# A two-helix minibinder against an IrrE N-terminal-like domain

The target was an IrrE N-terminal-like domain-containing protein from Bacillota, possibly just one domain of it.

Target sequence: MGDDIPKIVNRLIKKHGTNNPFDLCKCLGYTVLFCELPDCTNGFYQYVIRNNIIYINNDRSEREQHIICGHELGHGILHKKTNSIYLDTRTFFKTSTFETEADRFSAELLIREDVKNFEGLCIHRIAKILNVPERFVELKYQ

Starting binder, 74 residues: MSEEEEEKAYQEEQERKAYEILKAIVDRAKKAKDPKRREKLKSQFEILQKGFKLSSDNPDFHKAIDKLEKEVEQ

Folding the sequences together gives this model.
């Protein structure tokens, strides 16, 4: 399952002509809501009564909200179950393969550059250039 | 751990996280001085708790949410 995430993302981008997670949500009929959520919660995905709903913490920066939207969309593509919910809380330790896969999906979606573009650069520098968390660089390229 | 046990553990963790979100919203609503902010928080609580209940058939989780609903109405 995890080995197929790059292929799944590539097919979505090719089919819809965009890697912008908000544009993809529109194409796929996902509802995106910006909500006041606790600081520990980035957002969550919910599939309820055949509706795909993404909730995003409205106090995150615009770039963070793109990252979160990609993560929640990952749940909708990879982990959809009838009346399911996947909460994205703020933690530095991963305890669930579901969360790791959603992060991988978002990293694959948001990072489209070939690793060759960054030859000789450390992960920290690459993350700065791409404006993504270092973990996303790790997930995309390793 | 089997895949079924992992999924059950993950779902239980999601229920705990969902409760914490609802509890935080209730606490913020009770502390809010601006009536418009308080009503917005109550509206968000209502939307979220309905969705959370639809995503779980755990009766203990439903009972916990029912208690929070009574608390937010105070």
């Amino acid at each position: 399952m995890g080995d197929d995430i790059p292929k799944i993302v590539n097919r979505l981008i090719k089919k819809h002509g965009t890697n912008n997670p908000f544009d993809l949500c529109k194409c796929l009929g996902y509802t995106v809501l910006f909500c006041e959520l606790p600081d520990c919660t980035n957002g969550f995905y919910q599939y309820v009564i055949r509706n795909n709903i993404i909730y995003i913490n409205n106090d995150r920066s615009e770039r963070e909200q793109h990252i979160i939207c990609g993560h929640e969309l990952g749940h909708g593509i990879l982990h959809k179950k009838t009346n399911s919910i996947y909460l994205d809380t703020r933690t530095f330790f991963k305890t669930s393969t579901f969360e790791t896969e959603a992060d991988r999906f978002s990293a694959e979606l948001l990072i489209r550059e070939d690793v060759k573009n960054f030859e000789g650069l450390c992960i920290h520098r690459i993350a700065k250039i791409l404006n993504v968390p270092e973990r996303f660089v790790e997930l995309k390229y390793q | 751990m089997s895949e079924e046990e992992e999924e059950k553990a993950y779902q239980e963790e999601q229920e705990r996280k969902a409760y914490e979100i609802l509890k935080a919203i209730v606490d913020r609503a009770k502390k809010a001085k601006d009536p418009k902010r308080r009503e917005k928080l109550k509206s968000q609580f209502e939307i979220l708790q309905k969705g959370f209940k639809l995503s779980s058939d755990n009766p203990d989780f439903h009972k916990a949410i029912d208690k929070l609903e009574k608390e937010v109405e105070q």

The site combined a loop (target E36 to T41), a strand surface bearing F44, Q46 and Y55, and a stretch from N83 to L87 neighbouring F98 and E99. Binder helix 1 ran from target F98 past L87 to P38, while helix 2 covered target E36 and the strands. All structures and binding effects here are model predictions, and experiments might show something different.

Each mutant was compared with the best design so far, called the reference. Mutations always refer to the binder.

## Helix 1 and the target's strand and loop

A18F reduced predicted binding. The helix 1 alanine had only grazed target L87, whereas phenylalanine lay against target N83 and I85. Helix 2, however, lost contacts with target V48 and I85 and a hydrogen bond to Q46, although its F52 now touched Q46. The ring probably disturbed the fit of its neighbours.

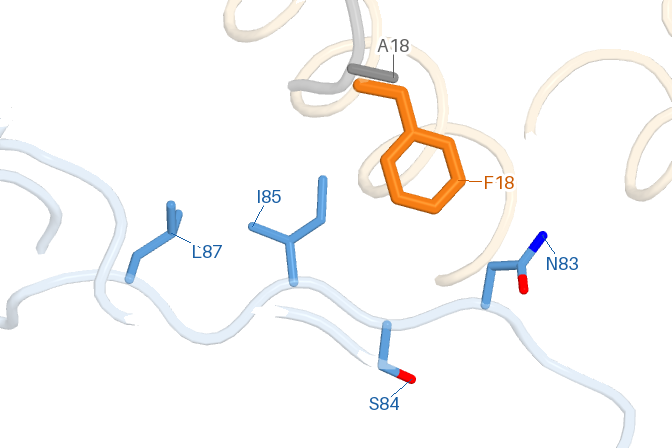
A18F beside target N83, I85 and L87, with the old side chain in gray, the new one in orange and target residues in blue. These views use one predicted model apiece and draw its polar contacts as dashes; the text goes by what most predictions agree on, which may be fewer bonds.

R28N left predicted binding about the same. Arginine had hydrogen-bonded to the backbone of target L37, and the shorter asparagine found no lasting partner. That bond apparently contributed little.

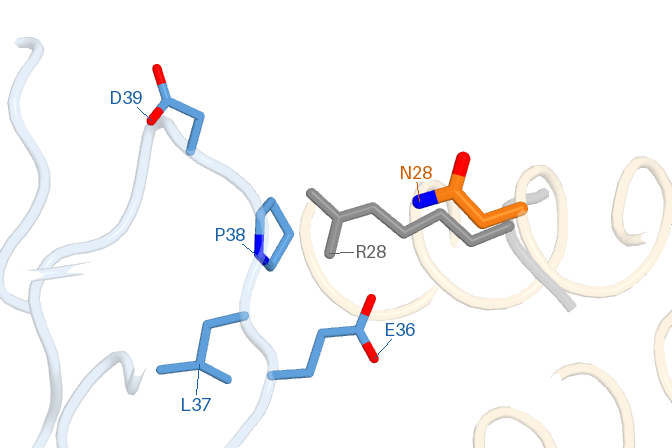
R28N beside target E36, L37 and P38.

R28M came out ahead in the prediction and became the reference. Methionine replaced the hydrogen bond with packing against target E36 and P38, suggesting that this loop rewarded nonpolar cover. The binder also shifted, which may have contributed. Its E6 reached target F98, its Y10 left target Y86 for T82 and S84, and its Q14 let go of target L87.

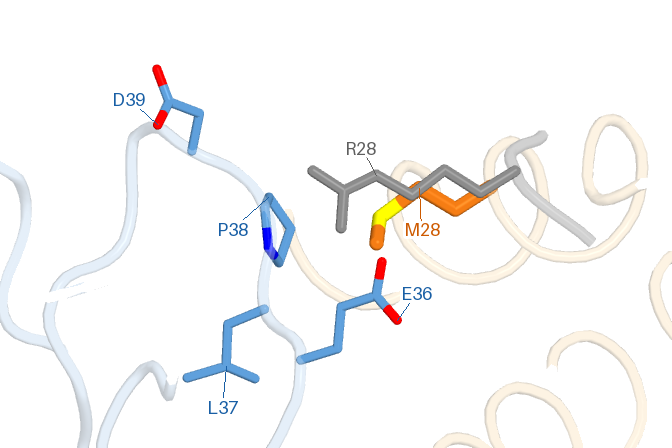
R28M with target E36, L37 and P38.

## The strand surface and the I85 backbone

With G51N, predicted binding was essentially unchanged. The helix 2 glycine had only skimmed the target, while asparagine touched target V48 and hydrogen-bonded to Y55. Binder Q44 lost its contact with target C35, perhaps offsetting the gain.

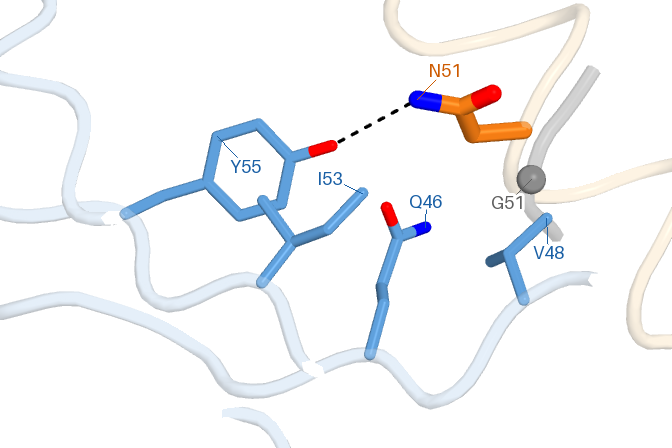
G51N near target Q46, V48 and Y55.

Q14D fell far behind in the prediction. In the shifted pose, this helix 1 glutamine hydrogen-bonded to the backbone of target I85. Aspartate, shorter and unable to donate such a bond, hardly reached the strand. Binder E6 and Y10 also lost contact with target F98 and S96, respectively.

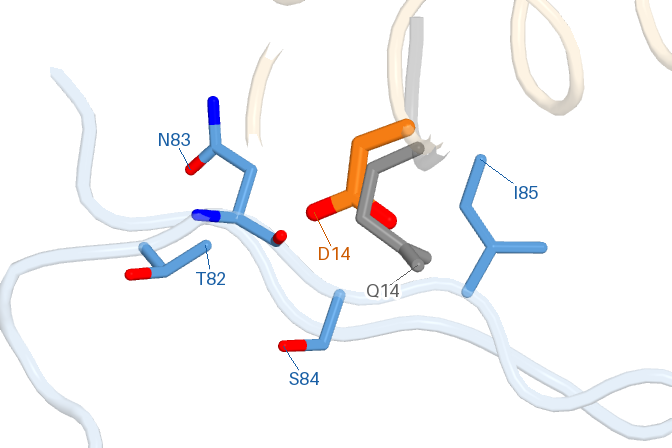
Q14D next to target N83, S84 and I85.

## The middle of the interface

I21R sharply reduced predicted binding. The helix 1 isoleucine had nestled among target P38, T41 and I85, but the arginine mutant could not be placed reliably on the target. Burying a charge in this largely nonpolar patch was the likely problem.

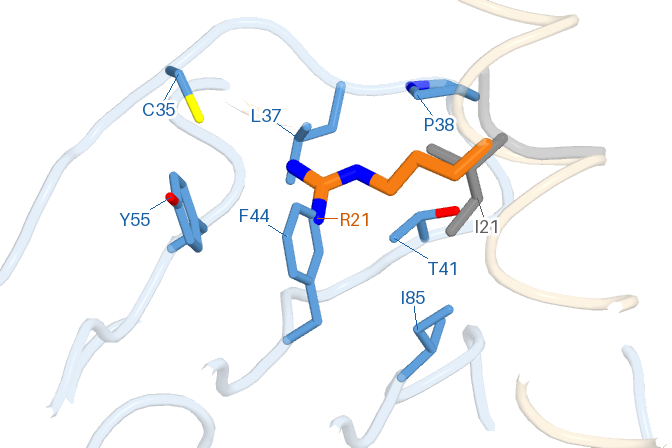
I21R laid onto the reference pose, among target P38, T41, F44 and I85.

I21M improved predicted binding and joined R28M in the reference. Methionine kept target P38 and T41 and exchanged I85 for F44, while binder E6 slipped off target F98. A flexible, unbranched chain could plausibly reach the aromatic ring without bringing in a charge.

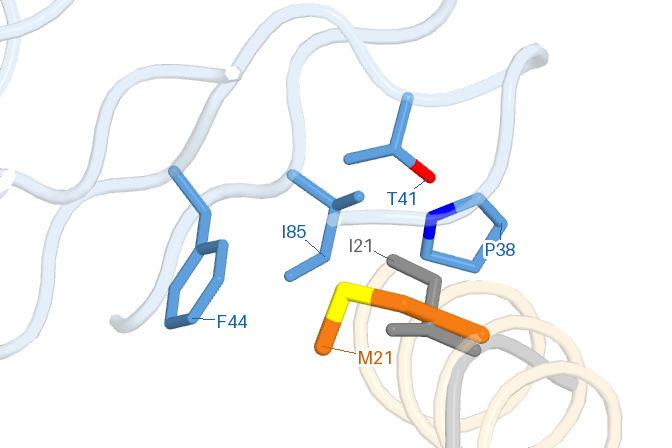
I21M among target P38, T41, F44 and I85.

Q44H came out behind in the prediction. The helix 2 glutamine had touched target C35 and hydrogen-bonded to the backbone of E36. Histidine merely brushed E36, its rigid ring perhaps unable to match that geometry. A new contact between binder F61 and target I85 did not compensate.

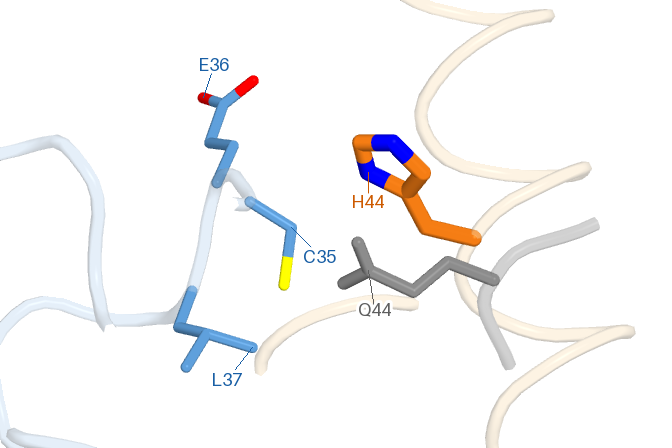
Q44H beside target C35, E36 and L37.

## Helix 1 along target T82 to L87

Predicted binding was reduced by A18V. Alanine now rested against target I85, yet the larger valine made only glancing contact with I85 and L87. Binder S55 gained a backbone hydrogen bond to target S84, but the branched side chain seemed to fit less well.

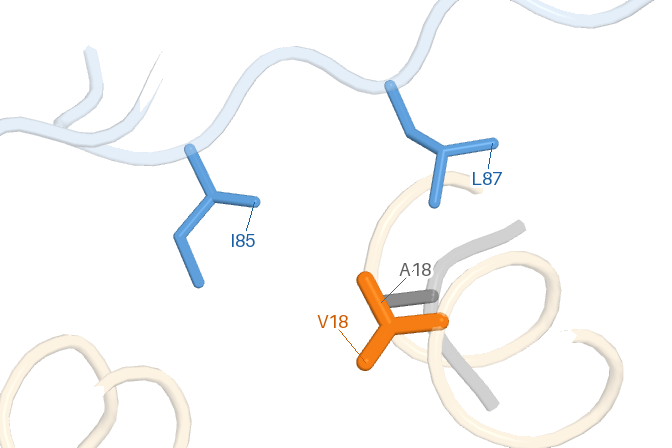
A18V facing target I85 and L87.

Q14L also lowered predicted binding. Glutamine had touched target S84 and bonded to the I85 backbone, whereas leucine offered only nonpolar contact with I85. Like aspartate, it lacked a side-chain donor, which pointed to the hydrogen bond as the useful feature.

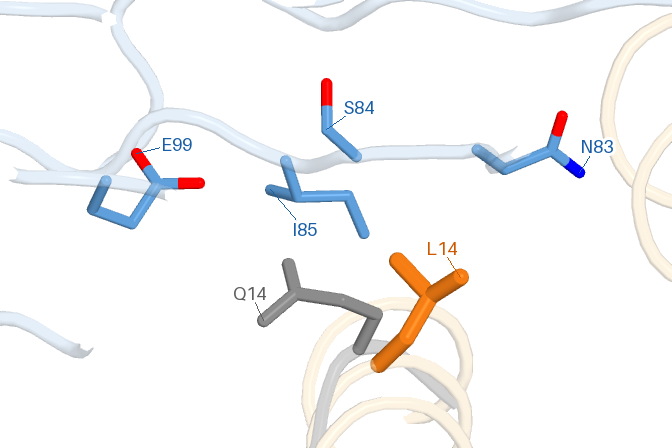
Q14L alongside target N83, S84 and I85.

The Y10T mutant trailed the reference in the prediction. Tyrosine had lain against target T82, S96 and F98 and hydrogen-bonded to S84 and E99. Threonine kept only the F98 contact. It too has a hydroxyl, but presumably lacked the reach to use it.

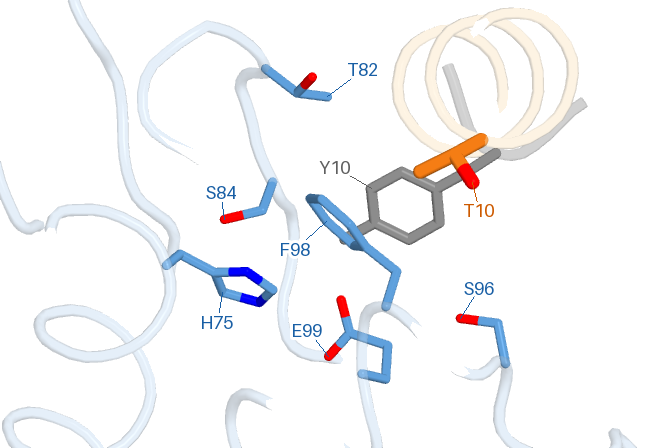
Y10T among target T82, S84, S96, F98 and E99.

K17I made no real difference to predicted binding. Isoleucine touched target I85 and L87 just as lysine had, while binder M21 traded target T41 for I85. Lysine had probably been contributing through its hydrocarbon chain more than its charge.

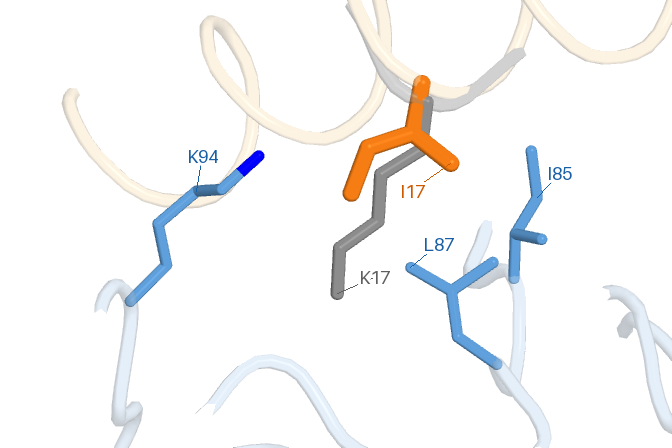
K17I against target I85 and L87.

For E7H, predicted binding held level. Both side chains touched target F98, and histidine added a hydrogen bond to target T82. Near the end of the interface, such a bond may be worth little more than one to water.

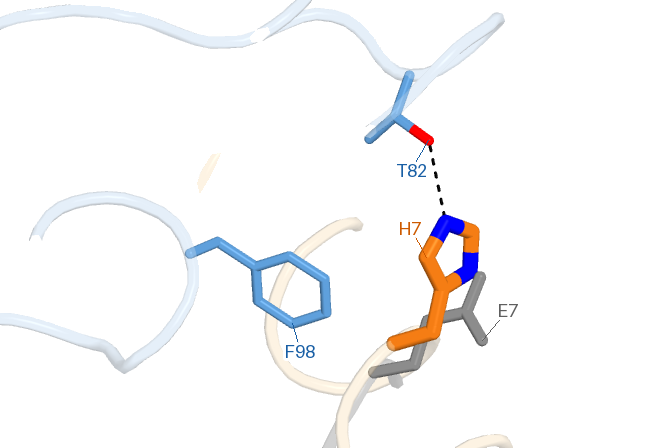
E7H near target T82 and F98.

## The loop around target E36 and P38

A24F greatly reduced predicted binding. Phenylalanine still touched target P38, as the helix 1 alanine had, but binder I25 and M28 lost P38 and binder M21 lost target T41. The ring probably propped the helix away from the loop.

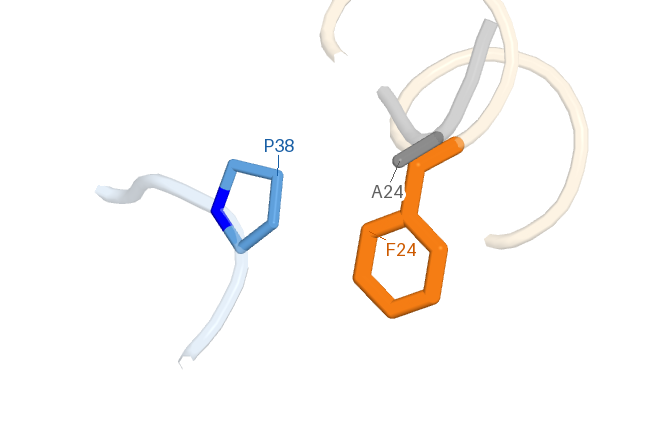
A24F opposite target P38.

R37W ended up far behind in the prediction. The helix 2 arginine had formed a salt bridge with target E36, and tryptophan could only lean against that residue. Binder M28 lost its contact with E36, although binder Q44 gained one. The acidic side chain seemed to need its positive partner.

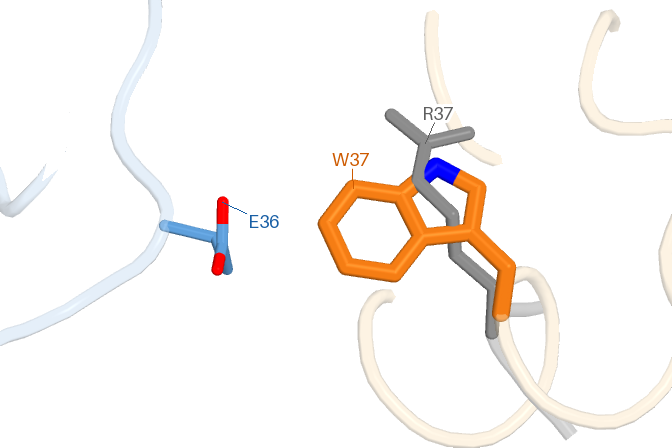
R37W facing target E36.

## The aromatic surface and neighbouring I85

With L48F, predicted binding improved, and the mutation was carried forward with R28M and I21M. The helix 2 leucine had contacted target F44 and Y55. Phenylalanine kept both, reached target L37, and gained a backbone hydrogen bond to target Q46. This broad, partly aromatic surface apparently had room for a ring.

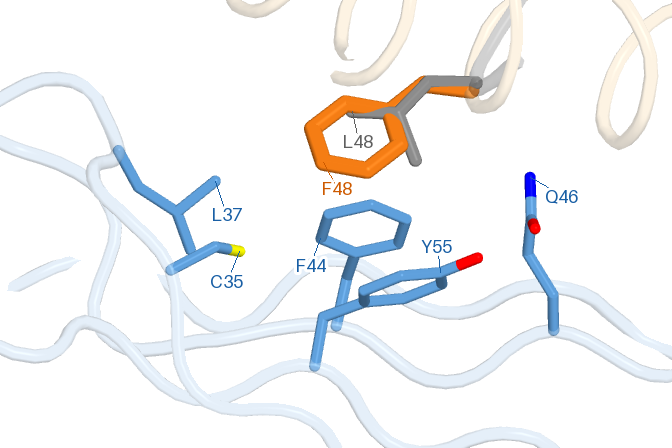
L48F among target L37, F44, Q46 and Y55.

A18P came out behind in the prediction. Proline sat closer to target I85 than alanine had, and binder M21 gained contact there too. However, binder Y10 lost its hydrogen bonds to target S84 and E99, and binder Q14 left S84. Proline lacks the backbone NH that a helix uses and may have distorted helix 1.

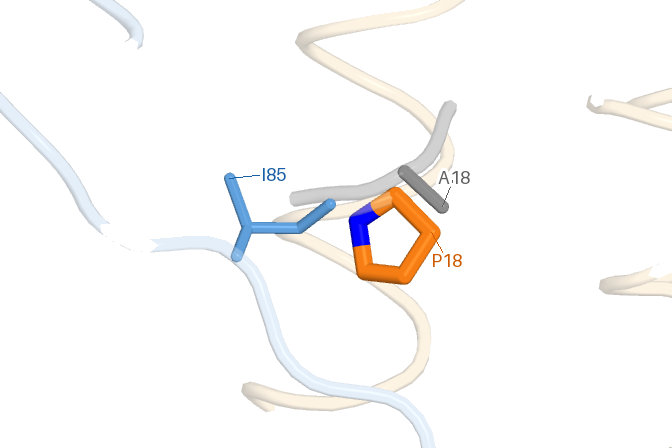
A18P beside target I85.

K17H left predicted binding about where it was. Histidine preserved the contacts with target I85 and L87, and binder M21 picked up I85. As with isoleucine, covering these residues seemed sufficient.

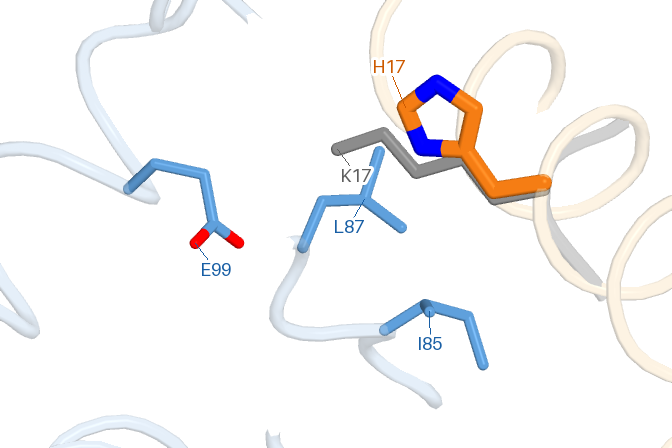
K17H near target I85, L87 and E99.

## What the target wants from a binder

The best design carried I21M, R28M and L48F. It came out far ahead of the start in the prediction, with a confidently modelled interface.

Final sequence: MSEEEEEKAYQEEQERKAYEMLKAIVDMAKKAKDPKRREKLKSQFEIFQKGFKLSSDNPDFHKAIDKLEKEVEQ

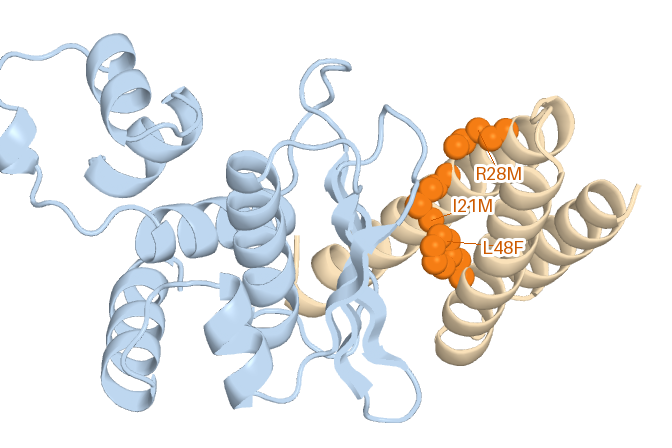
The final complex, with the target in pale blue, the binder in pale orange and the mutated side chains as orange spheres.

The predictions favored nonpolar cover of the target's loop and adjoining strands. Flexible methionines suited binder position 21, against target P38, T41 and F44, and position 28, against target E36 and P38. An aromatic ring suited binder position 48, over target L37, F44 and Y55.

They also favored keeping the polar anchors. These were binder Y10 reaching target S84 and E99, binder Q14 and Q44 bonding to the target backbone at I85 and E36, and binder R37 pairing with the charge of target E36. Binder positions 7, 17 and 51 accepted the substitutions tried without predicted benefit.

The changes to avoid were arginine at binder position 21, removal of those anchors, and replacement of the small binder residues A18 and A24. Every larger side chain tried at these alanines reduced predicted binding, even when it made new contacts of its own.